# Fitting a nanobody to an Mrr-like N-terminal domain

The surface this nanobody covers is a patch of helices and adjoining loops, where hydrophobic side chains lie among charged ones. It belongs to the restriction system protein Mrr-like N-terminal domain-containing protein from Hyphomicrobiales.

Target sequence: MVNQNRTRETDLVDPALALIAKYGDEDLGLEISILARKLRELVNPTAADLLPLKGRKDDRLSQVIRNLVSHRTLEKKGLATYRTGESLVRGSYVLTEIGKASVKKSWANKLK

Starting nanobody: EVQLVESGGGLVQAGGSLRLSCVASGITLGNKPVAWYRQPPGNERDWVATIYYTLTFYADSVKGRFTVSRDNAKNTLYLQMNSLEPEDTATYYCWDNKNDIWGQGTLVTVSS

Modelled complex:
Amino acid sequence: MVNQNRTRETDLVDPALALIAKYGDEDLGLEISILARKLRELVNPTAADLLPLKGRKDDRLSQVIRNLVSHRTLEKKGLATYRTGESLVRGSYVLTEIGKASVKKSWANKLK
Amino acid sequence: EVQLVESGGGLVQAGGSLRLSCVASGITLGNKPVAWYRQPPGNERDWVATIYYTLTFYADSVKGRFTVSRDNAKNTLYLQMNSLEPEDTATYYCWDNKNDIWGQGTLVTVSS
């Protein structure tokens, strides 16, 4: 049960890009709170992922998802840019051209 | 040892429907990205659709007409093709990104 196959922050990169590509607006991107919720729905949490955090109401998976955002992982890799605006309660991610190519290269255009 | 076997191709009239199957052996499809490609006569292989987890992606030419799905219990990828057009005539292949393995293909012919 414990120490099996925990979801790592780096494991969330490809699913996050896929979600931004699928549900995000080309110009406005995908809002971070929506991305976080969809990531949790999309991945299959392990038992280790569901372990509660001491003193919190959420679990290890929620912490890893928060870390993806707070560590600016997608931005540091050049895969997405962080966008804010007047009508946004939270920020959003917009894929860069490198991020778009990463999604397409992984599953759309292997032979070419 | 790893094999992908497509089936379900045939001759169909324009406006008709077909469902293609791709059965995998030697690997578990699971949540990995798996795709359909097609090769029209005398042309290169073109990407058609991909499934990754529950996310689906489509080439513009097939959006709204084709649906990709996966049955993990049967280790099988499907392509439901509706409103077929003569331009959909091709040999259809499934492709496993991780192992870079192709099936042998199934021929779809759409007549006027």

All structures and outcomes here are computed predictions, plausible but untested by measurement. Numbering runs sequentially along each chain, without an antibody scheme, and residues are the binder's unless marked as the target's. Each variant is made from the running best, initially the starting nanobody, and compared with it.

## p.Thr56Tyr

Relative to the running best, is the p.Thr56Tyr variant predicted to bind more tightly or more loosely?

Result: More loosely, the model predicts. Thr56, in CDR2, hydrogen-bonds through its backbone to target Lys22. Tyrosine has the same backbone, yet the variant finds no reliable pose, so its bulky ring may be hard to accommodate.

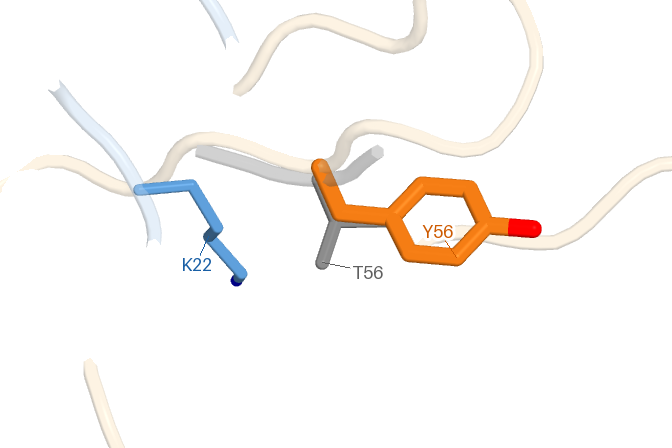
p.Thr56Tyr overlaid on the earlier pose beside target Lys22, with the old side chain gray, the new one orange and the target blue. Each close-up shows one of several predicted models, with close polar atoms joined by dashes; the discussion ignores those that don't recur across predictions.

## p.Thr54Ile and p.Asp100Glu

How do p.Thr54Ile and p.Asp100Glu look for binding?

Result: Poor; predicted binding deteriorates sharply. Thr54 in CDR2 only grazes target Leu42, while Asp100 in CDR3 rests against target Lys110. One substitution removes a hydroxyl and the other lengthens an acidic side chain. The complex becomes uncertain, and either could be responsible.

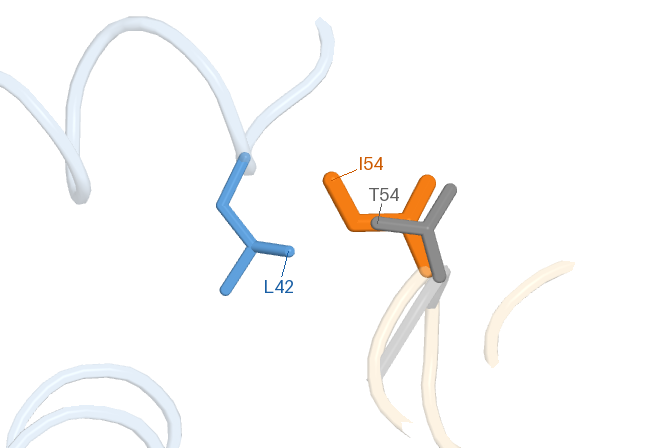
p.Thr54Ile overlaid on the earlier pose beside target Leu42.

## p.Thr50Phe and p.Leu55Trp

Can you tell whether p.Thr50Phe with p.Leu55Trp improves or worsens binding?

Result: The pair greatly worsens predicted binding. In CDR2, Thr50 touches target Trp107 and hydrogen-bonds to its backbone, while Leu55 nestles against target Ala18, Leu19 and Leu42. Large rings may overfill these occupied spaces, which would explain why no convincing pose emerges.

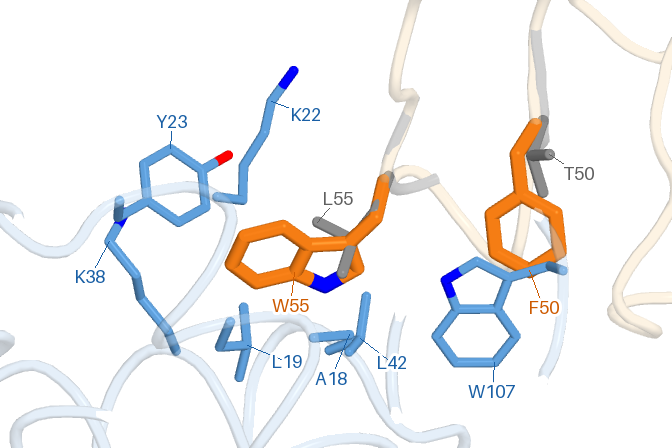
p.Thr50Phe and p.Leu55Trp overlaid on the earlier pose near target Ala18, Leu19, Leu42 and Trp107.

## p.Gly30Arg and p.Tyr53Phe

Do p.Gly30Arg and p.Tyr53Phe hurt binding?

Result: Yes, predicted binding suffers badly. Gly30 in CDR1 has no lasting target contact, and Tyr53 in CDR2 lies against target Leu42 and Val43. The variant cannot be placed reliably. Losing glycine's flexibility or tyrosine's hydroxyl might matter, but this pair cannot distinguish them.

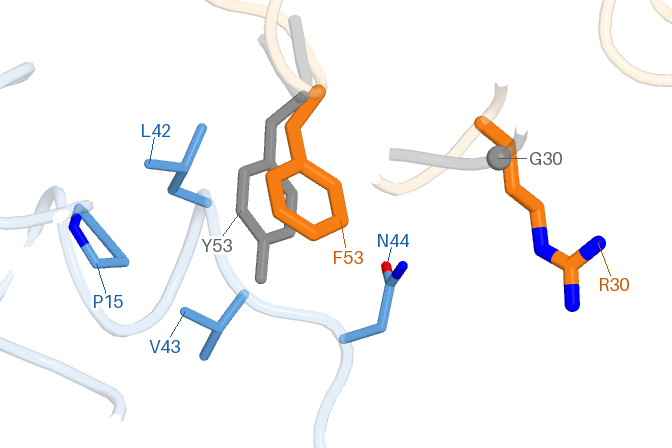
p.Gly30Arg and p.Tyr53Phe overlaid on the earlier pose near target Pro15, Leu42, Val43 and Asn44.

## p.Pro33Trp

Is the p.Pro33Trp variant a tighter or a looser binder than the running best?

Result: Tighter, by prediction, and it becomes the running best. Pro33 in CDR1 touches only target Trp107. Tryptophan keeps that contact, reaches target Asp14, Ala18 and Ser106, and hydrogen-bonds to that aspartate. Its broad ring probably fills space that proline leaves empty, outweighing the loss of Tyr37's hydrogen bond to target Ala108 and Tyr52's contact with target Trp107.

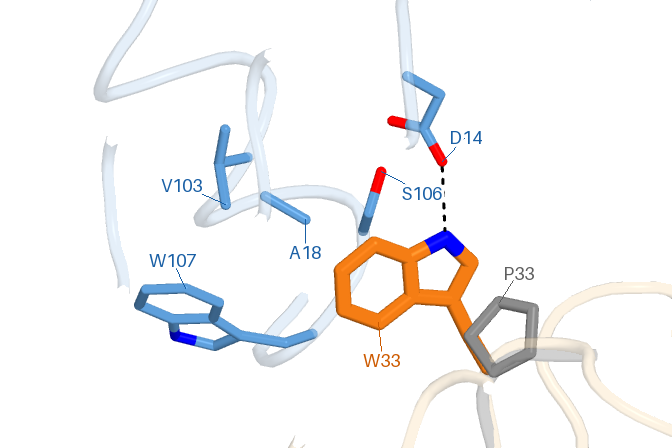
p.Pro33Trp among target Asp14, Ala18, Val103, Ser106 and Trp107.

## p.Tyr52Val

How does p.Tyr52Val look for binding?

Result: Poor; modelled binding falls steeply. Tyr52 in CDR2 hydrogen-bonds to target Asp14 and leans on target Pro15 and Ala18. Valine lacks the hydroxyl and is probably too short to replace the ring. No dependable pose remains.

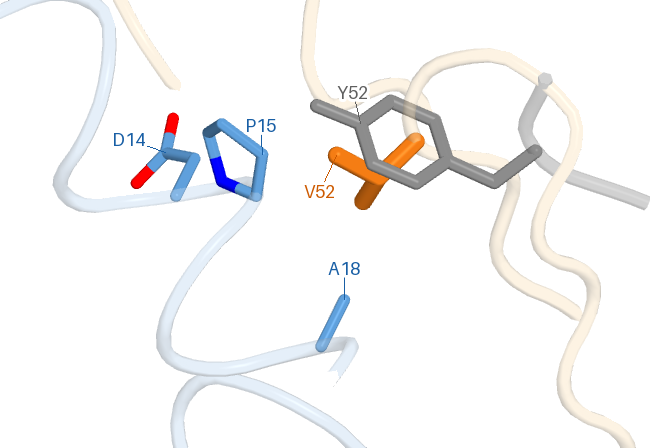
p.Tyr52Val beside target Asp14, Pro15 and Ala18.

## p.Tyr52Lys and p.Thr54Ser

Does combining p.Tyr52Lys with p.Thr54Ser improve or worsen binding?

Result: It worsens predicted binding severely. Lysine could in principle pair with target Asp14, but it lacks Tyr52's flat packing face, and serine trims a side chain that just brushes target Leu42. The pose is unresolved. Losing the ring is a plausible cause, though not isolated here.

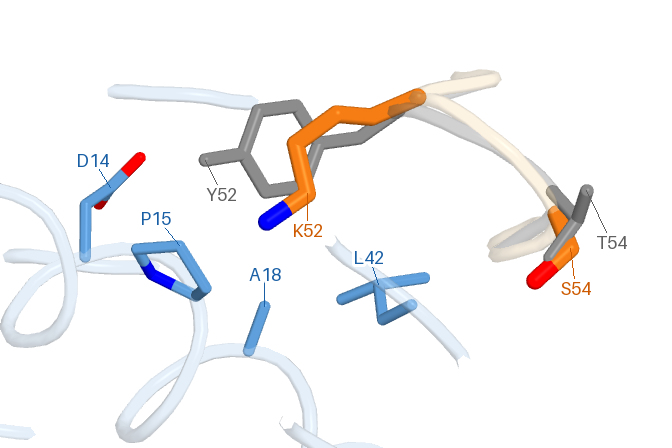
p.Tyr52Lys and p.Thr54Ser overlaid on the earlier pose near target Asp14, Pro15, Ala18 and Leu42.

## p.Thr50Pro and p.Tyr53Leu

Do p.Thr50Pro and p.Tyr53Leu hurt binding?

Result: No, they help predicted binding, and both are carried forward. Pro50 stays against target Trp107 but cannot donate threonine's hydrogen bond to its backbone; framework Tyr37 now supplies one. Leu53 keeps target Leu42 and releases target Val43.

Elsewhere, Trp33 gains contact with target Val103 and a hydrogen bond to target Ser106, while Trp47, Trp95 and Asn97 give up contacts. Proline's rigid ring may favor this reseating.

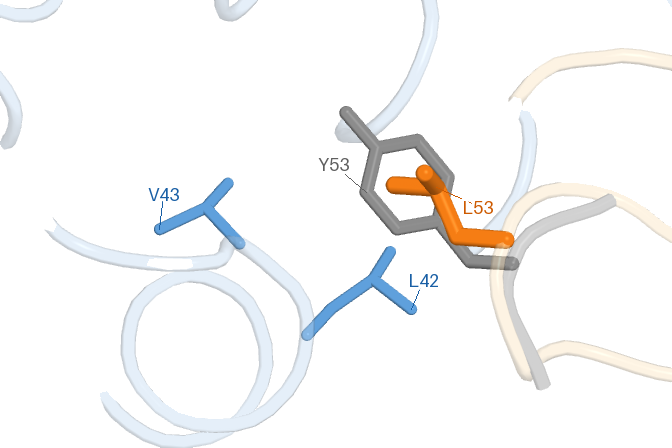
p.Tyr53Leu beside target Leu42 and Val43.

## p.Trp33Met and p.Leu53Tyr

With p.Trp33Met and p.Leu53Tyr, is binding tighter or looser than in the running best?

Result: Looser, in the model. Met33 still touches target Ser106 and Trp107, but loses tryptophan's hydrogen bond and its reach to target Ala18 and Val103. Tyr53 adds target Pro15 alongside target Leu42, while Tyr52 loses that proline. The gains apparently fail to cover the losses.

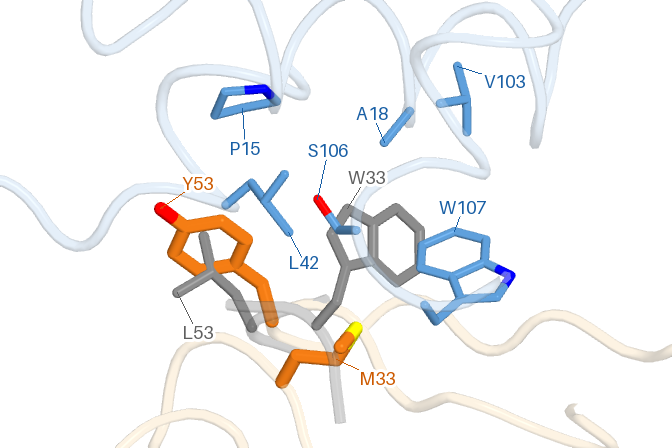
p.Trp33Met and p.Leu53Tyr among target Pro15, Ala18, Leu42, Val103, Ser106 and Trp107.

## p.Pro50Thr

How does the reversion p.Pro50Thr look for binding?

Result: Poor; computed binding deteriorates. Threonine touches target Trp107 as proline does, without recovering its original hydrogen bond. Asn97 regains target Ser106, but Trp33 loses target Val103 and Tyr52 loses target Asp14 and Pro15. This single substitution suggests that proline helps by positioning its neighbors.

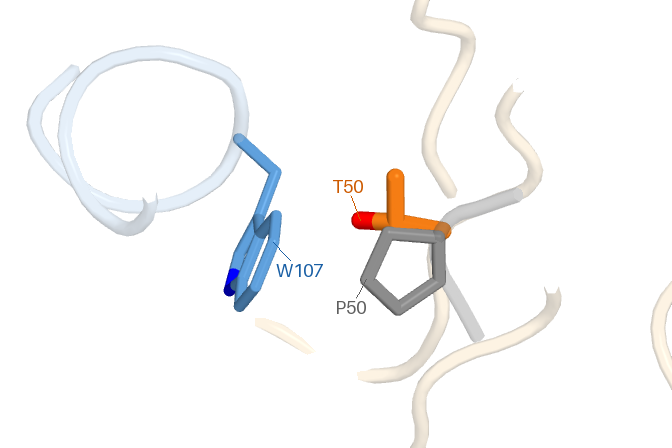
p.Pro50Thr beside target Trp107.

## p.Trp33Met

Can you tell whether p.Trp33Met alone improves or worsens binding?

Result: It greatly worsens predicted binding. Trp33 spans target Ala18, Val103, Ser106 and Trp107, and with slender, flexible methionine the binder has no trustworthy placement. The contacts do not explain why the penalty is milder when Tyr53 accompanies it.

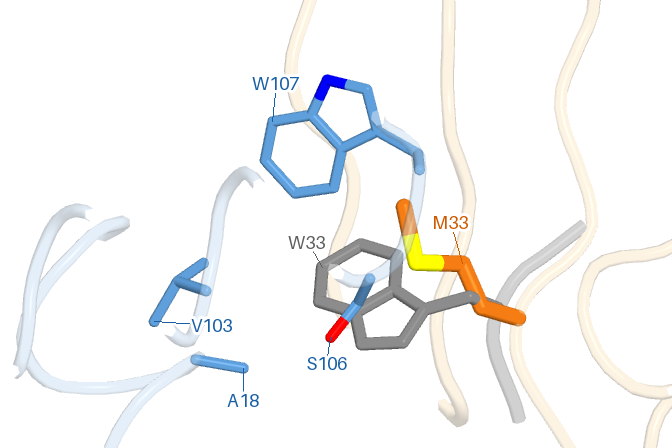
p.Trp33Met overlaid on the earlier pose near target Ala18, Val103, Ser106 and Trp107.

## p.Trp33Met and p.Thr54Arg

Does p.Trp33Met with p.Thr54Arg hurt binding?

Result: No, the pair helps predicted binding and gives the new running best. Met33 retains only target Ser106 and Trp107. However, where threonine merely skims target Leu42, Arg54 lies against it and hydrogen-bonds to its backbone. Tyr52 trades target Asp14 and Pro15 for target Trp107, and Leu53 leaves target Leu42 for target Asp14.

Since methionine alone fares so poorly, arginine makes the difference here, probably because its long side chain anchors CDR2 to an available carbonyl.

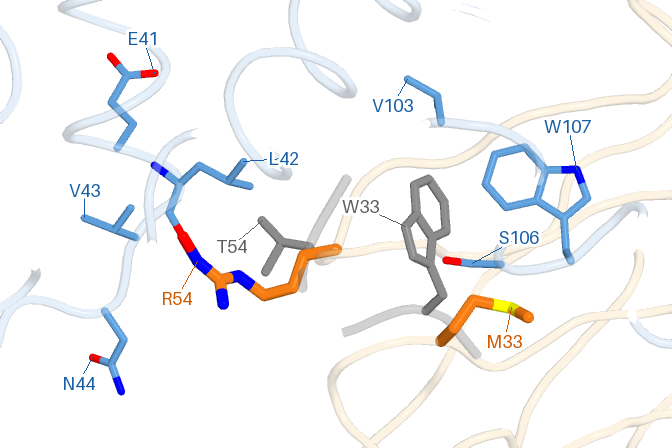
p.Trp33Met and p.Thr54Arg with target residues including Glu41, Leu42, Ser106 and Trp107.

## p.Leu53Tyr

Relative to this running best, is the p.Leu53Tyr variant tighter or looser?

Result: Looser, by prediction. Tyrosine keeps leucine's contacts with target Asp14 and Pro15 and adds target Leu42. Tyr52 gains a hydrogen bond to target Ser106, and Arg54 one to the backbone of target Glu41, while Phe57 loses target Ala21. These changes, mostly gains, do not readily explain the decline.

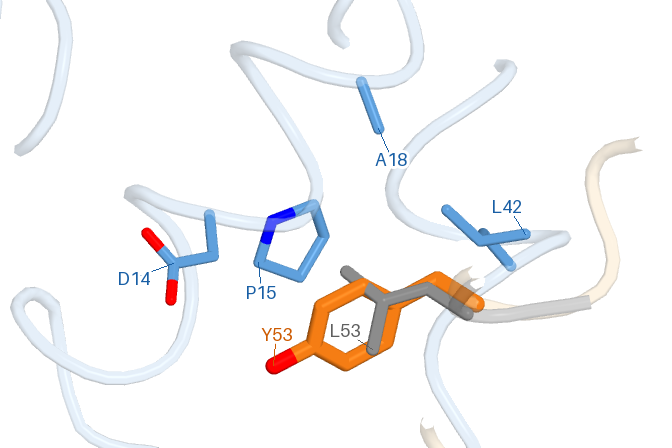
p.Leu53Tyr among target Asp14, Pro15, Ala18 and Leu42.

## p.Leu53Tyr and p.Phe57Ile

How do p.Leu53Tyr and p.Phe57Ile look for binding?

Result: Poor; expected binding drops sharply. Phe57 in CDR2 covers target Ala18, Ala21, Lys22 and Trp107, and the variant has no settled pose. The decline exceeds that of Tyr53 alone, suggesting that branched isoleucine cannot replace the broad ring.

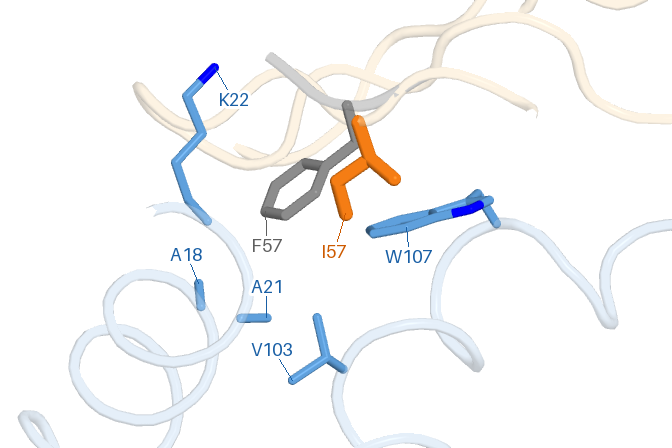
p.Phe57Ile overlaid on the earlier pose near target Ala18, Ala21, Lys22, Val103 and Trp107.

## p.Leu53Tyr and p.Asp100Tyr

Would p.Leu53Tyr with p.Asp100Tyr improve or worsen binding?

Result: The pair severely worsens modelled binding. Asp100 forms a salt bridge with target Lys110, whereas neutral Tyr100 hydrogen-bonds to target Arg40 in a shifted pose. Position 53 loses its hold on target Asp14 and Pro15, and framework Tyr37 and Arg45 leave target Leu111. The charge pair may help keep the binder aligned.

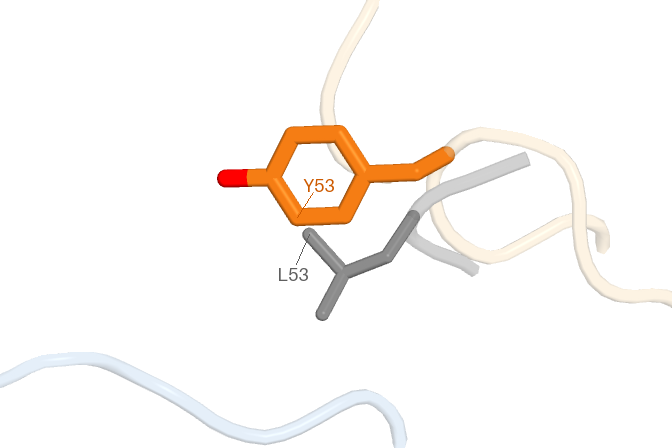
p.Leu53Tyr with the old binder overlaid on the new pose and no target residue near enough to draw.

## p.Pro50Thr and p.Leu53Tyr

Do p.Pro50Thr and p.Leu53Tyr hurt binding?

Result: Yes, predicted binding is far weaker. Pro50 rests on target Trp107 and Leu53 on target Asp14 and Pro15; restoring both starting residues leaves the complex ill-defined. Each reversion is unfavorable when tried singly, so their costs plausibly accumulate.

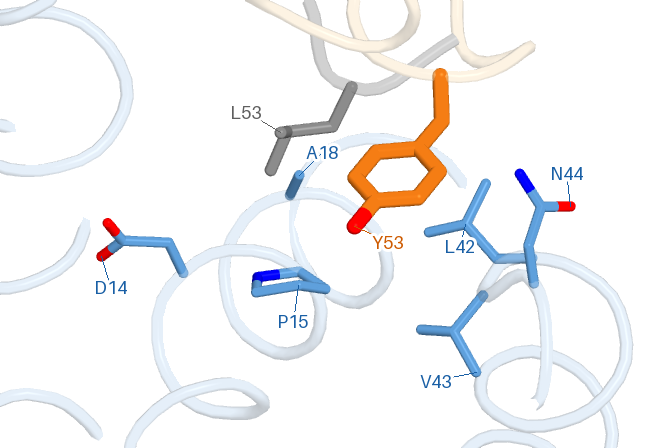
p.Leu53Tyr with target residues including Asp14, Pro15, Ala18 and Leu42.

## p.Tyr52Asp and p.Phe57Leu

Do p.Tyr52Asp and p.Phe57Leu make a tighter or a looser binder?

Result: Much looser, the model predicts. Tyr52 now meets target Ala18, Val103, Ser106 and Trp107, sharing the alanine and tryptophan with Phe57. The variant removes both rings, brings a charge to a largely nonpolar patch and finds no secure pose. Either substitution could contribute.

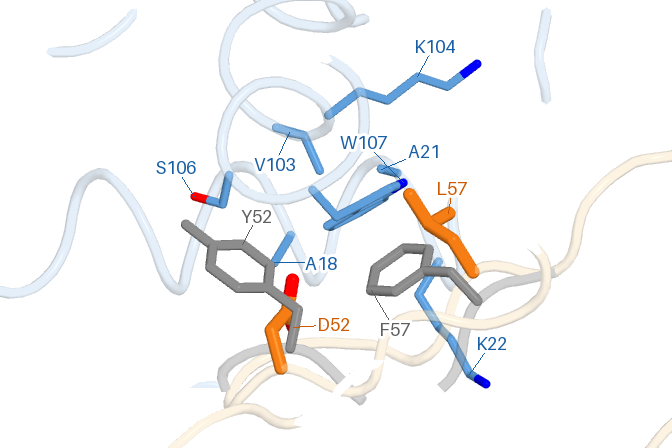
p.Tyr52Asp and p.Phe57Leu overlaid on the earlier pose near target Ala18, Lys22, Val103 and Trp107.

## p.Leu53Tyr and p.Lys98Ala

How do p.Leu53Tyr and p.Lys98Ala look for binding?

Result: Poor; predicted binding declines. Tyr53 keeps leucine's partners, target Asp14 and Pro15, and Tyr52 gains a hydrogen bond to target Ser106. Neither lysine nor alanine at CDR3 position 98 steadily touches the target. The outcome resembles that of Tyr53 alone, again unexplained by the contacts.

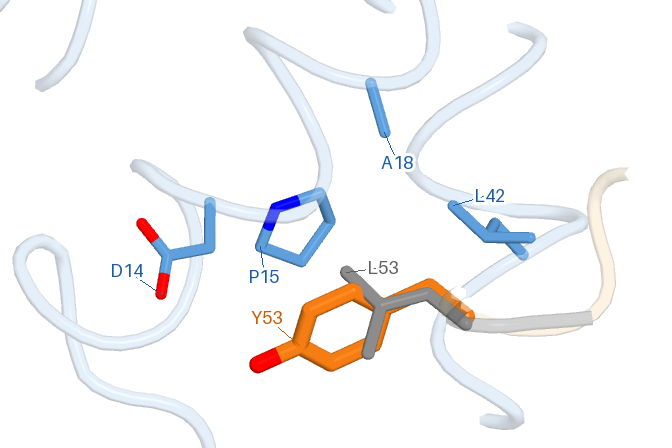
p.Leu53Tyr beside target Asp14, Pro15, Ala18 and Leu42.

## p.Tyr52Val and p.Leu53Tyr

Can you tell whether p.Tyr52Val with p.Leu53Tyr improves or worsens binding?

Result: The pair greatly worsens computed binding. Valine probably cannot span Tyr52's site between target Ala18 and Trp107, and no credible pose appears. A tyrosine next door, replacing Leu53, does not compensate.

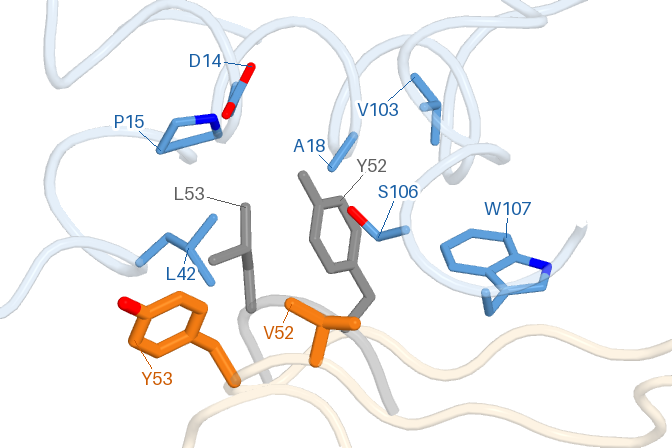
p.Tyr52Val and p.Leu53Tyr overlaid on the earlier pose near target Asp14, Pro15, Ala18 and Trp107.

## What this target wants from a binder

The overall best design carries p.Pro33Met, p.Thr50Pro, p.Tyr53Leu and p.Thr54Arg, and is predicted, with a confidently modelled interface, to bind far better than the start.

Final sequence: EVQLVESGGGLVQAGGSLRLSCVASGITLGNKMVAWYRQPPGNERDWVAPIYLRLTFYADSVKGRFTVSRDNAKNTLYLQMNSLEPEDTATYYCWDNKNDIWGQGTLVTVSS

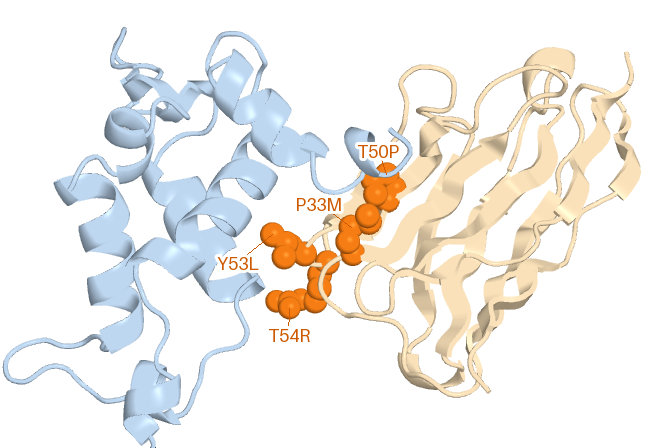
The final complex, with the target pale blue, the binder pale orange and side chains that differ from the start as orange spheres.

The predictions favor an interface carried mainly by CDR2: aromatic Tyr52 and Phe57 over target Ala18 and Trp107, compact Pro50 against that tryptophan, and aliphatic leucines at 53 and 55. At 54 they favor arginine, a long hydrogen-bond donor that reaches the backbone of target Leu42. Position 33 suits a sizeable hydrophobic side chain, either tryptophan or, when Arg54 is present, methionine. Trp33 with Arg54 remains untested.

Around this core, acidic Asp100 pairs with target Lys110, which Trp95 and Trp102 also touch, while framework Tyr37, Arg45 and Trp47 together cover target Trp107, Ala108 and Leu111.

The predictions disfavor removing the rings at 52 or 57, putting tyrosine at 56 and restoring tyrosine at 53 in the final design. Bulky rings at 50 and 55 and changes to Gly30 or Asp100 also look risky, although that evidence, like the evidence for 57, comes only from paired substitutions.